User: How can a nanobody grip a site where nonpolar side chains on beta strands lie among charged residues and loop backbones that need hydrogen-bond partners? The target is a Streptomyces carboxypeptidase regulatory-like domain-containing protein.

Target: MFLGPAPQDRLGRRRPRPAVEAPEPAPPAPAEPPKEEGVFGATVVHGFVRTEEGEPVADAVLTLLSPGGEQLDRVATLADGSYILSARPGGSYLLAAVSREYEPWTRHIAVGGEPLIHDLTLSPSEAASPSRPA

Starting nanobody: EVQLQASGGGFVQPGGSLRLSCAASGSTGGIIAMGWFRQAPGKEREFVSAIEAGSSGTSYYADSVKGRFTISRDNSKNTVYLQMNSLRAEDTATYYCAPLLYDPSLGPYFYWGQGTQVTVSS

Computed backbone of the complex, before any changes:
């Protein structure tokens, strides 16, 4: 069966969160308003998603996955192509970007103790390419 | 309804090589990458390597296997390979191939099949 590691085979949120850091109320009450860098708190991966021509790609879905393959955070880019994802410092992750008219993009990334700026470029789908997500 | 089975595992001495294969069948059109993961007894599953399904075919690796493992694909056979060289005892694990699929409601998720055992021991 293919349900091994994924605690989230149901994910109904299409609007994970805005570019601003508004929503983190899901946690039990970390109530730690200041995020201390270089500790065990959280850091971010952020940047811009653009075409090969440098145009922003809005509504691209960026997802951070753990080394074990679990989704950790997911957002859609804003109109200017910007995004921000929460991450735990000091780890390696998979980053995936999916957009309707562009080929999917994935990479293995390393996140240290400081915010990671990670811009990425999406390539248009080939006319005959079967790699588009449904 | 993707069907996947990793194969090619076995027993090998340290320093040896193995090649794992993963043939995909069924509904493969939604695959955005093919990944290899492994799980040793008592440890969490961990990423090993992946190759993008798109035209770029970019491949990438966990640091622990860089320079020793090579991922490749043969689109005519709908198959992904993991060439594992310079094997070490710590590479002993069950290896899983797992396509990364995308669902608009669920987002990207790995689809887990049966694994193949790799044992590296004297």

Expert: It has to cover nonpolar surface while replacing the water that polar groups lose. All structures and binding effects here are computed, not measured. Numbering is sequential along each chain, without an antibody scheme. Each design is compared with the incumbent, the best so far.

User: Is T58Q with F110Q enhancing, neutral or detrimental?

Expert: Strongly detrimental, by prediction. Framework Thr58 originally meets target Arg107, while Phe110 in CDR3 covers target Leu65, Gly69 and Leu94. The variant has no reliable pose. Losing nonpolar cover is a plausible cause, but neither replacement is isolated.

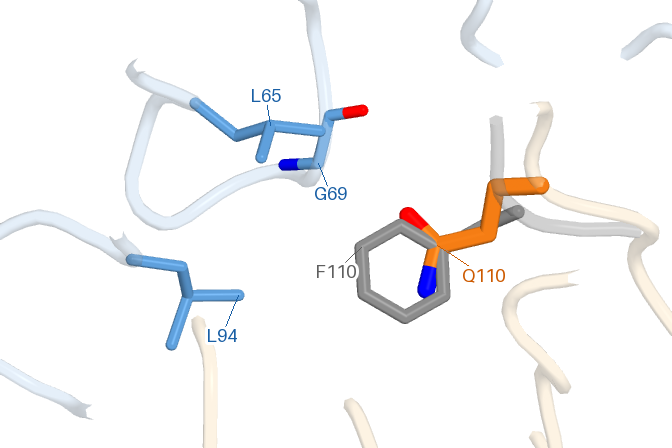
F110Q on the earlier pose, with the old side chain gray, the new orange, and target Leu65, Gly69 and Leu94 blue. Dashes in these pictures mark polar contacts in a single prediction; the text goes by what most predictions agree on, which may be fewer bonds.

User: Should L106H with P108N strengthen or weaken binding?

Expert: It is predicted to weaken it greatly. In the incumbent's CDR3, Leu106 hydrogen-bonds through its backbone to target Gln71 and Arg74, and Pro108 meets target Thr63 and Gln71. The variant's placement is uncertain, perhaps because the loop changes shape.

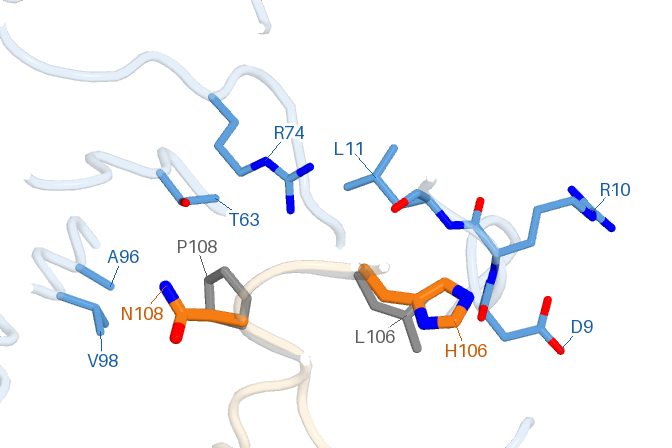
L106H and P108N on the earlier pose, near target Thr63, Arg74, Ala96 and Val98.

User: Imagine changing only E52G and L106I. How would affinity compare?

Expert: Predicted affinity is lower. In CDR2, Glu52's salt bridge to target Arg107 and hydrogen bond to target Thr106's backbone disappear, and the pose shifts. Binder Ile106 keeps leucine's backbone bonds, so the missing carboxylate is the likelier cause.

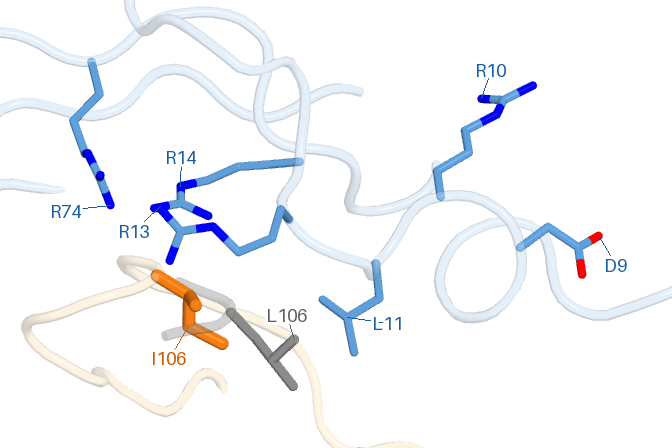
L106I near target Arg10, Leu11 and Arg74.

User: Is binding enhanced by I32N with Y111K?

Expert: No, predicted binding is greatly diminished. Ile32 in CDR1 rests against target Pro104, a nonpolar contact that asparagine may suit poorly. Tyr111 in CDR3 has no regular partner, and the new contacts cannot be assigned reliably.

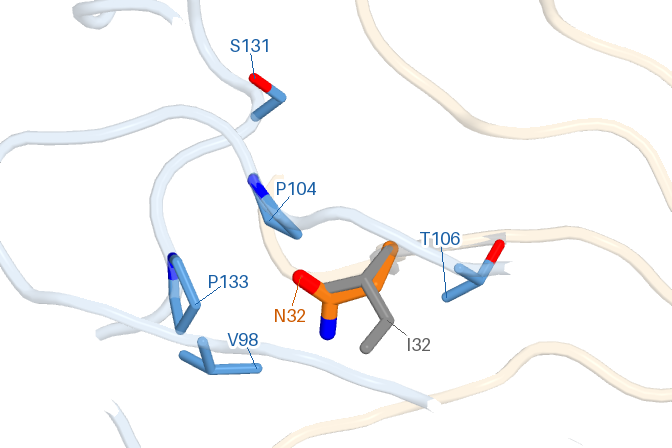
I32N on the earlier pose, near target Val98, Pro104 and Thr106.

User: Does G54L with L106Q improve recognition?

Expert: No, modelled recognition worsens sharply. Gly54 in CDR2 only grazes target Glu103, and leucine may be too greasy for that spot. Binder Gln106 might also disturb the backbone bonds to target Gln71 and Arg74, but no trustworthy pose confirms either idea.

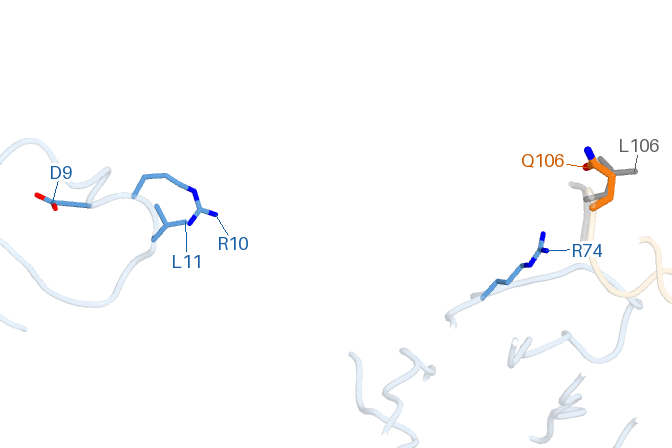
L106Q near target Asp9, Leu11 and Arg74.

User: Is binding diminished by F110D with Y111W?

Expert: Yes, severely in the prediction, and the pose is unresolved. Binder Tyr111 has no steady contact to lose, whereas Phe110 covers target Leu65 and Leu94. A carboxylate there would probably be costly to strip of water.

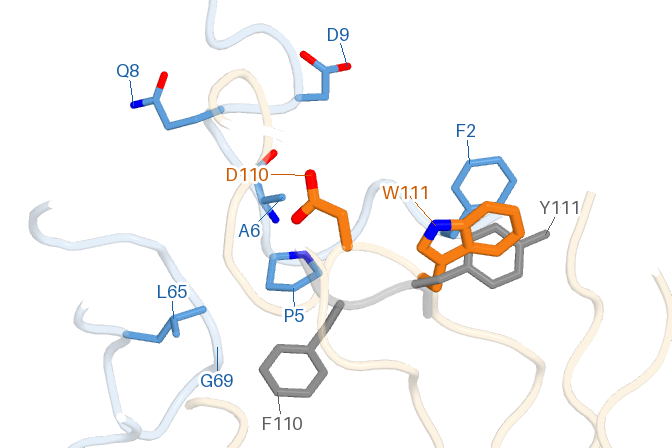
F110D and Y111W on the earlier pose, near target Phe2, Leu65 and Gly69.

User: How would you classify Y102H with Y111T?

Expert: As highly detrimental to predicted affinity. Tyr102 in CDR3 lies against target Val98, which histidine may cover less well, though no dependable pose emerges. Binder Tyr111 is again replaced in a losing pair, so it might support the loop indirectly.

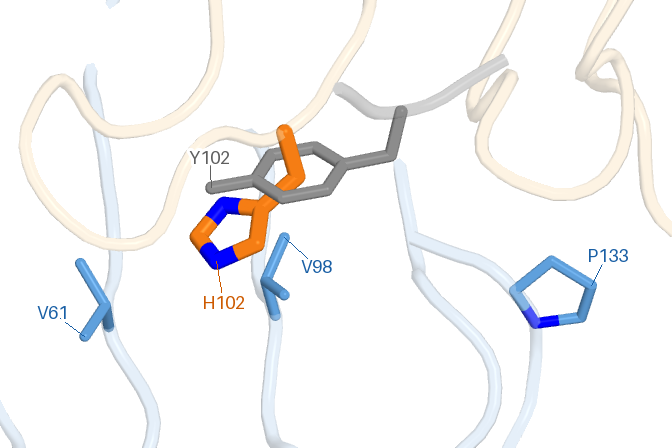
Y102H near target Val61, Val98 and Pro133.

User: Does A33D with S105H strengthen or weaken binding?

Expert: It is expected to weaken it considerably. Ala33 in CDR1 skims target Thr106, and aspartate there also approaches target Leu94, probably a poor neighbour for a charge. In CDR3, His105 brushes target Arg74 much as serine does. The binder moves, losing hydrogen bonds from its Glu52 and Ser55 and Phe47's contact with target Leu94.

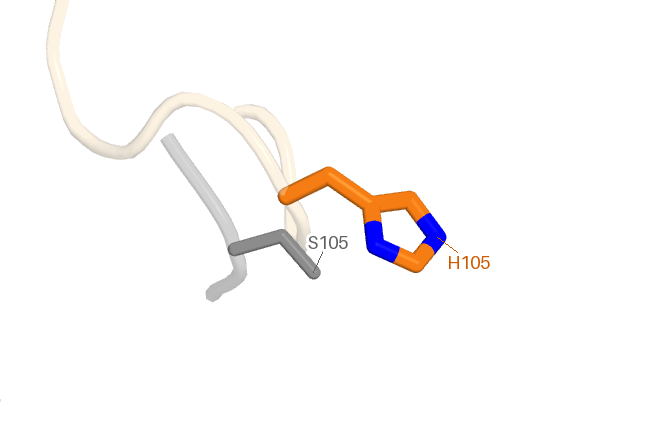
S105H, with the old binder laid onto the new pose.

User: How would a version with S55R and S105D compare?

Expert: It has higher predicted affinity and becomes the incumbent, so both replacements carry forward. In CDR2, Ser55's hydrogen bond to target Glu103 gives way to Arg55's salt bridge and backbone bond, plus a bond to target Pro124's backbone. Binder Asp105 gains a backbone bond to target Arg74. Better charge matching may help at both positions, although the shifted pose separates binder Phe110 from target Leu65.

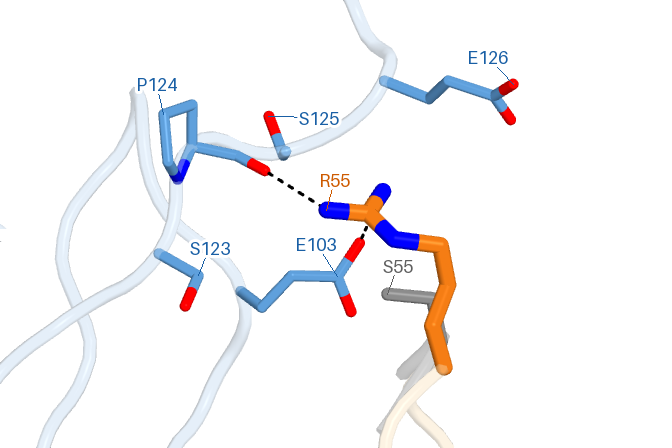
S55R near target Glu103, Pro124 and Glu126.

User: Do Y102F and Y109H enhance binding?

Expert: No, computed binding falls steeply. Binder Phe102 retains a ring that could cover target Val98, and Tyr109 in CDR3 has no persistent partner. With the variant's pose uncertain, the contacts do not explain this.

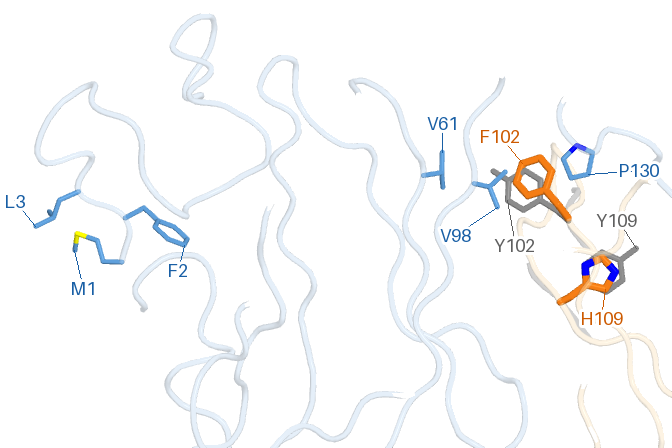
Y102F and Y109H near target Phe2, Val61 and Val98.

User: Is recognition improved by L100S with Y109R?

Expert: No, predicted recognition is far worse, with no convincing pose. Leu100 in CDR3 scarcely reaches target Thr106, and binder Tyr109 makes no lasting contact. Their bulk may instead help shape the loop.

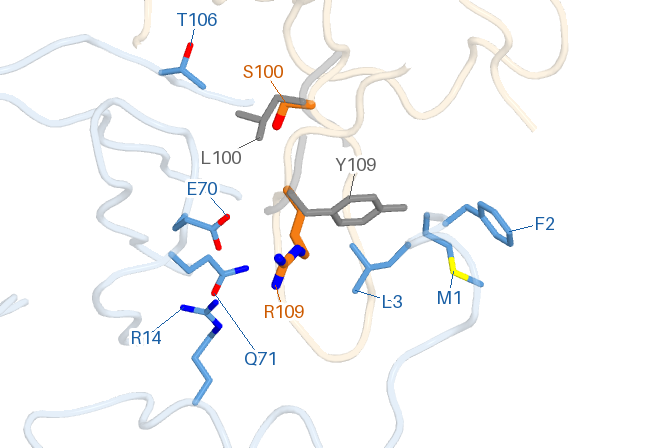
L100S and Y109R on the earlier pose, near target Glu70, Gln71 and Thr106.

User: Do Y102D and Y109M diminish binding?

Expert: Yes, modelled binding is diminished. Binder Asp102 still meets target Val98, Met109 grazes target Gln71, and Phe110 regains target Leu65. Charge beside valine may be unfavorable, yet this pair costs less than Y102F with Y109H, so conservative replacements are not always safer.

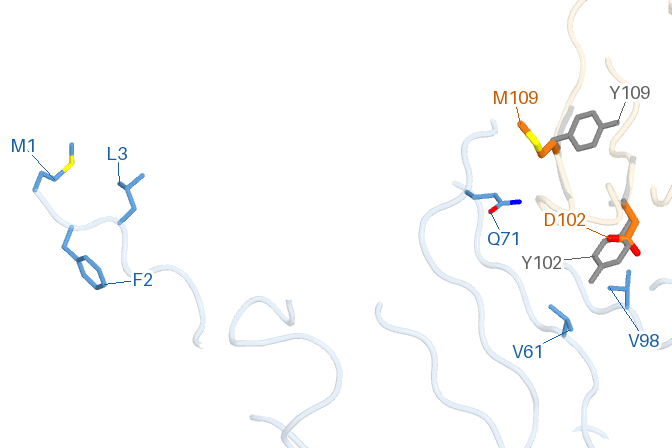
Y102D and Y109M near target Val61, Gln71 and Val98.

User: Is G30V with A33L enhancing, neutral or detrimental?

Expert: Very detrimental, as computed. In CDR1, Val30 newly brushes target Pro104, and Leu33 presses against target Thr106, which alanine only skims. The added bulk may displace the binder: its Glu52 loses the salt bridge to target Arg107, Thr58 leaves that arginine, and Phe47 leaves target Leu94.

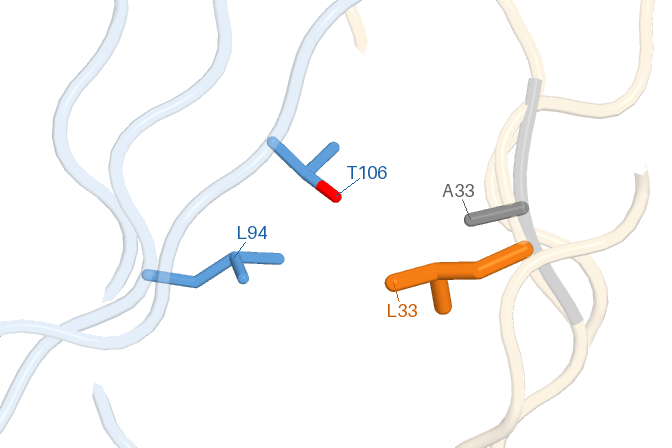
A33L near target Leu94 and Thr106.

User: Would T58D with P108L strengthen or weaken binding?

Expert: The prediction is much weaker binding. Binder Asp58 loses threonine's contact with target Arg107, despite their opposite charges. Binder Leu108 keeps proline's contacts and reaches target Val98, but the pose moves and binder Asp105 loses its bond to target Arg74. Leucine may be too large here.

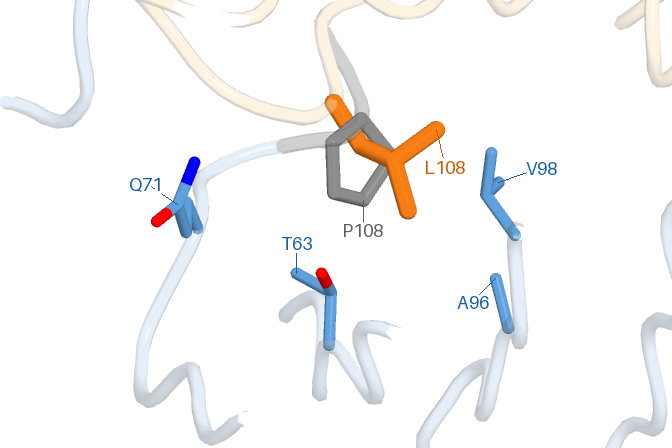
P108L near target Thr63, Gln71, Ala96 and Val98, with the old binder laid onto the new pose.

User: Suppose only D103G and Y109N change. How does affinity compare?

Expert: Expected affinity is far lower. Neither original CDR3 residue holds the target steadily, and the variant cannot be placed reliably, so contacts leave the loss unexplained.

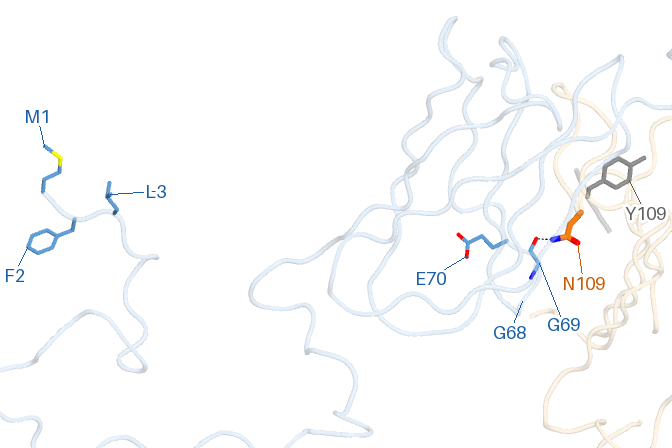
Y109N near target Gly68, Gly69 and Glu70.

User: Is binding enhanced by G54N with P108A?

Expert: Yes, predicted binding is enhanced, making this the incumbent. Where glycine only grazes target Glu103, binder Asn54 rests against it and hydrogen-bonds to target Pro104's backbone. Binder Ala108 keeps proline's contacts and adds a backbone bond to target Thr63, plausibly through the amide hydrogen that proline lacks. Binder Tyr102, Phe110 and Trp112 also gain contact with target Val61, Leu65 and Gly69, respectively. Either replacement, or both, could be responsible.

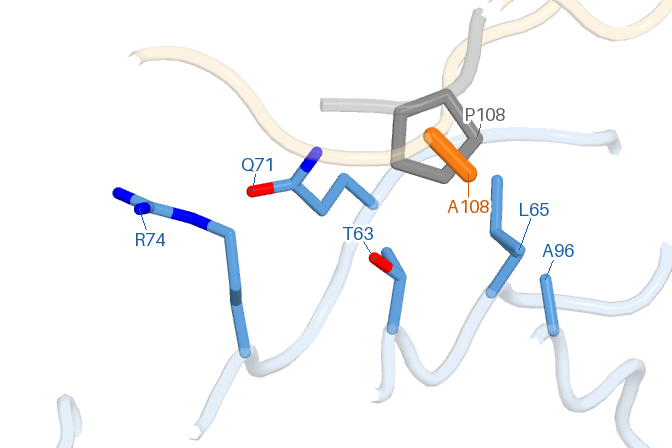
P108A near target Thr63, Leu65 and Gln71.

User: Which design is best overall?

Expert: The one carrying G54N, S55R, S105D and P108A, which has a confident modelled interface and is predicted to bind far better than the start.

Final nanobody: EVQLQASGGGFVQPGGSLRLSCAASGSTGGIIAMGWFRQAPGKEREFVSAIEANRSGTSYYADSVKGRFTISRDNSKNTVYLQMNSLRAEDTATYYCAPLLYDPDLGAYFYWGQGTQVTVSS

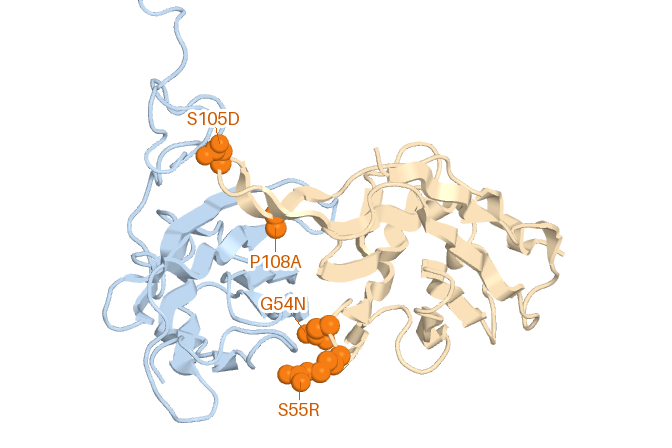
The final complex, with the target pale blue, the binder pale orange and the changed side chains as orange spheres.

User: What does this target want from a binder?

Expert: The predictions favor nonpolar cover combined with backbone hydrogen bonds, though paired replacements make each position's preference an inference. Aromatic binder residues Phe37, Phe47 and Phe110 surround target Leu94 and the loop from Pro67 to Gly69. Binder Tyr60 lies along target Thr106 to His108, Tyr102 covers target Val61 and Val98, and Ile32 meets target Pro104.

In CDR2, they favor Glu52 and Asn54 bonding to target backbone, and Arg55 near acidic residues, with target Glu126 its partner in the final model. In CDR3, they favor Asp105, Leu106 and a small Ala108, whose backbones together engage target Thr63, Gln71 and Arg74.

On the binder, they disfavor polar replacements at 32 and 110, bulk or charge at 33, and larger side chains at 108. They also argue for keeping Tyr109 and Tyr111: neither has a steady target contact, yet every design that replaces one is predicted to bind worse.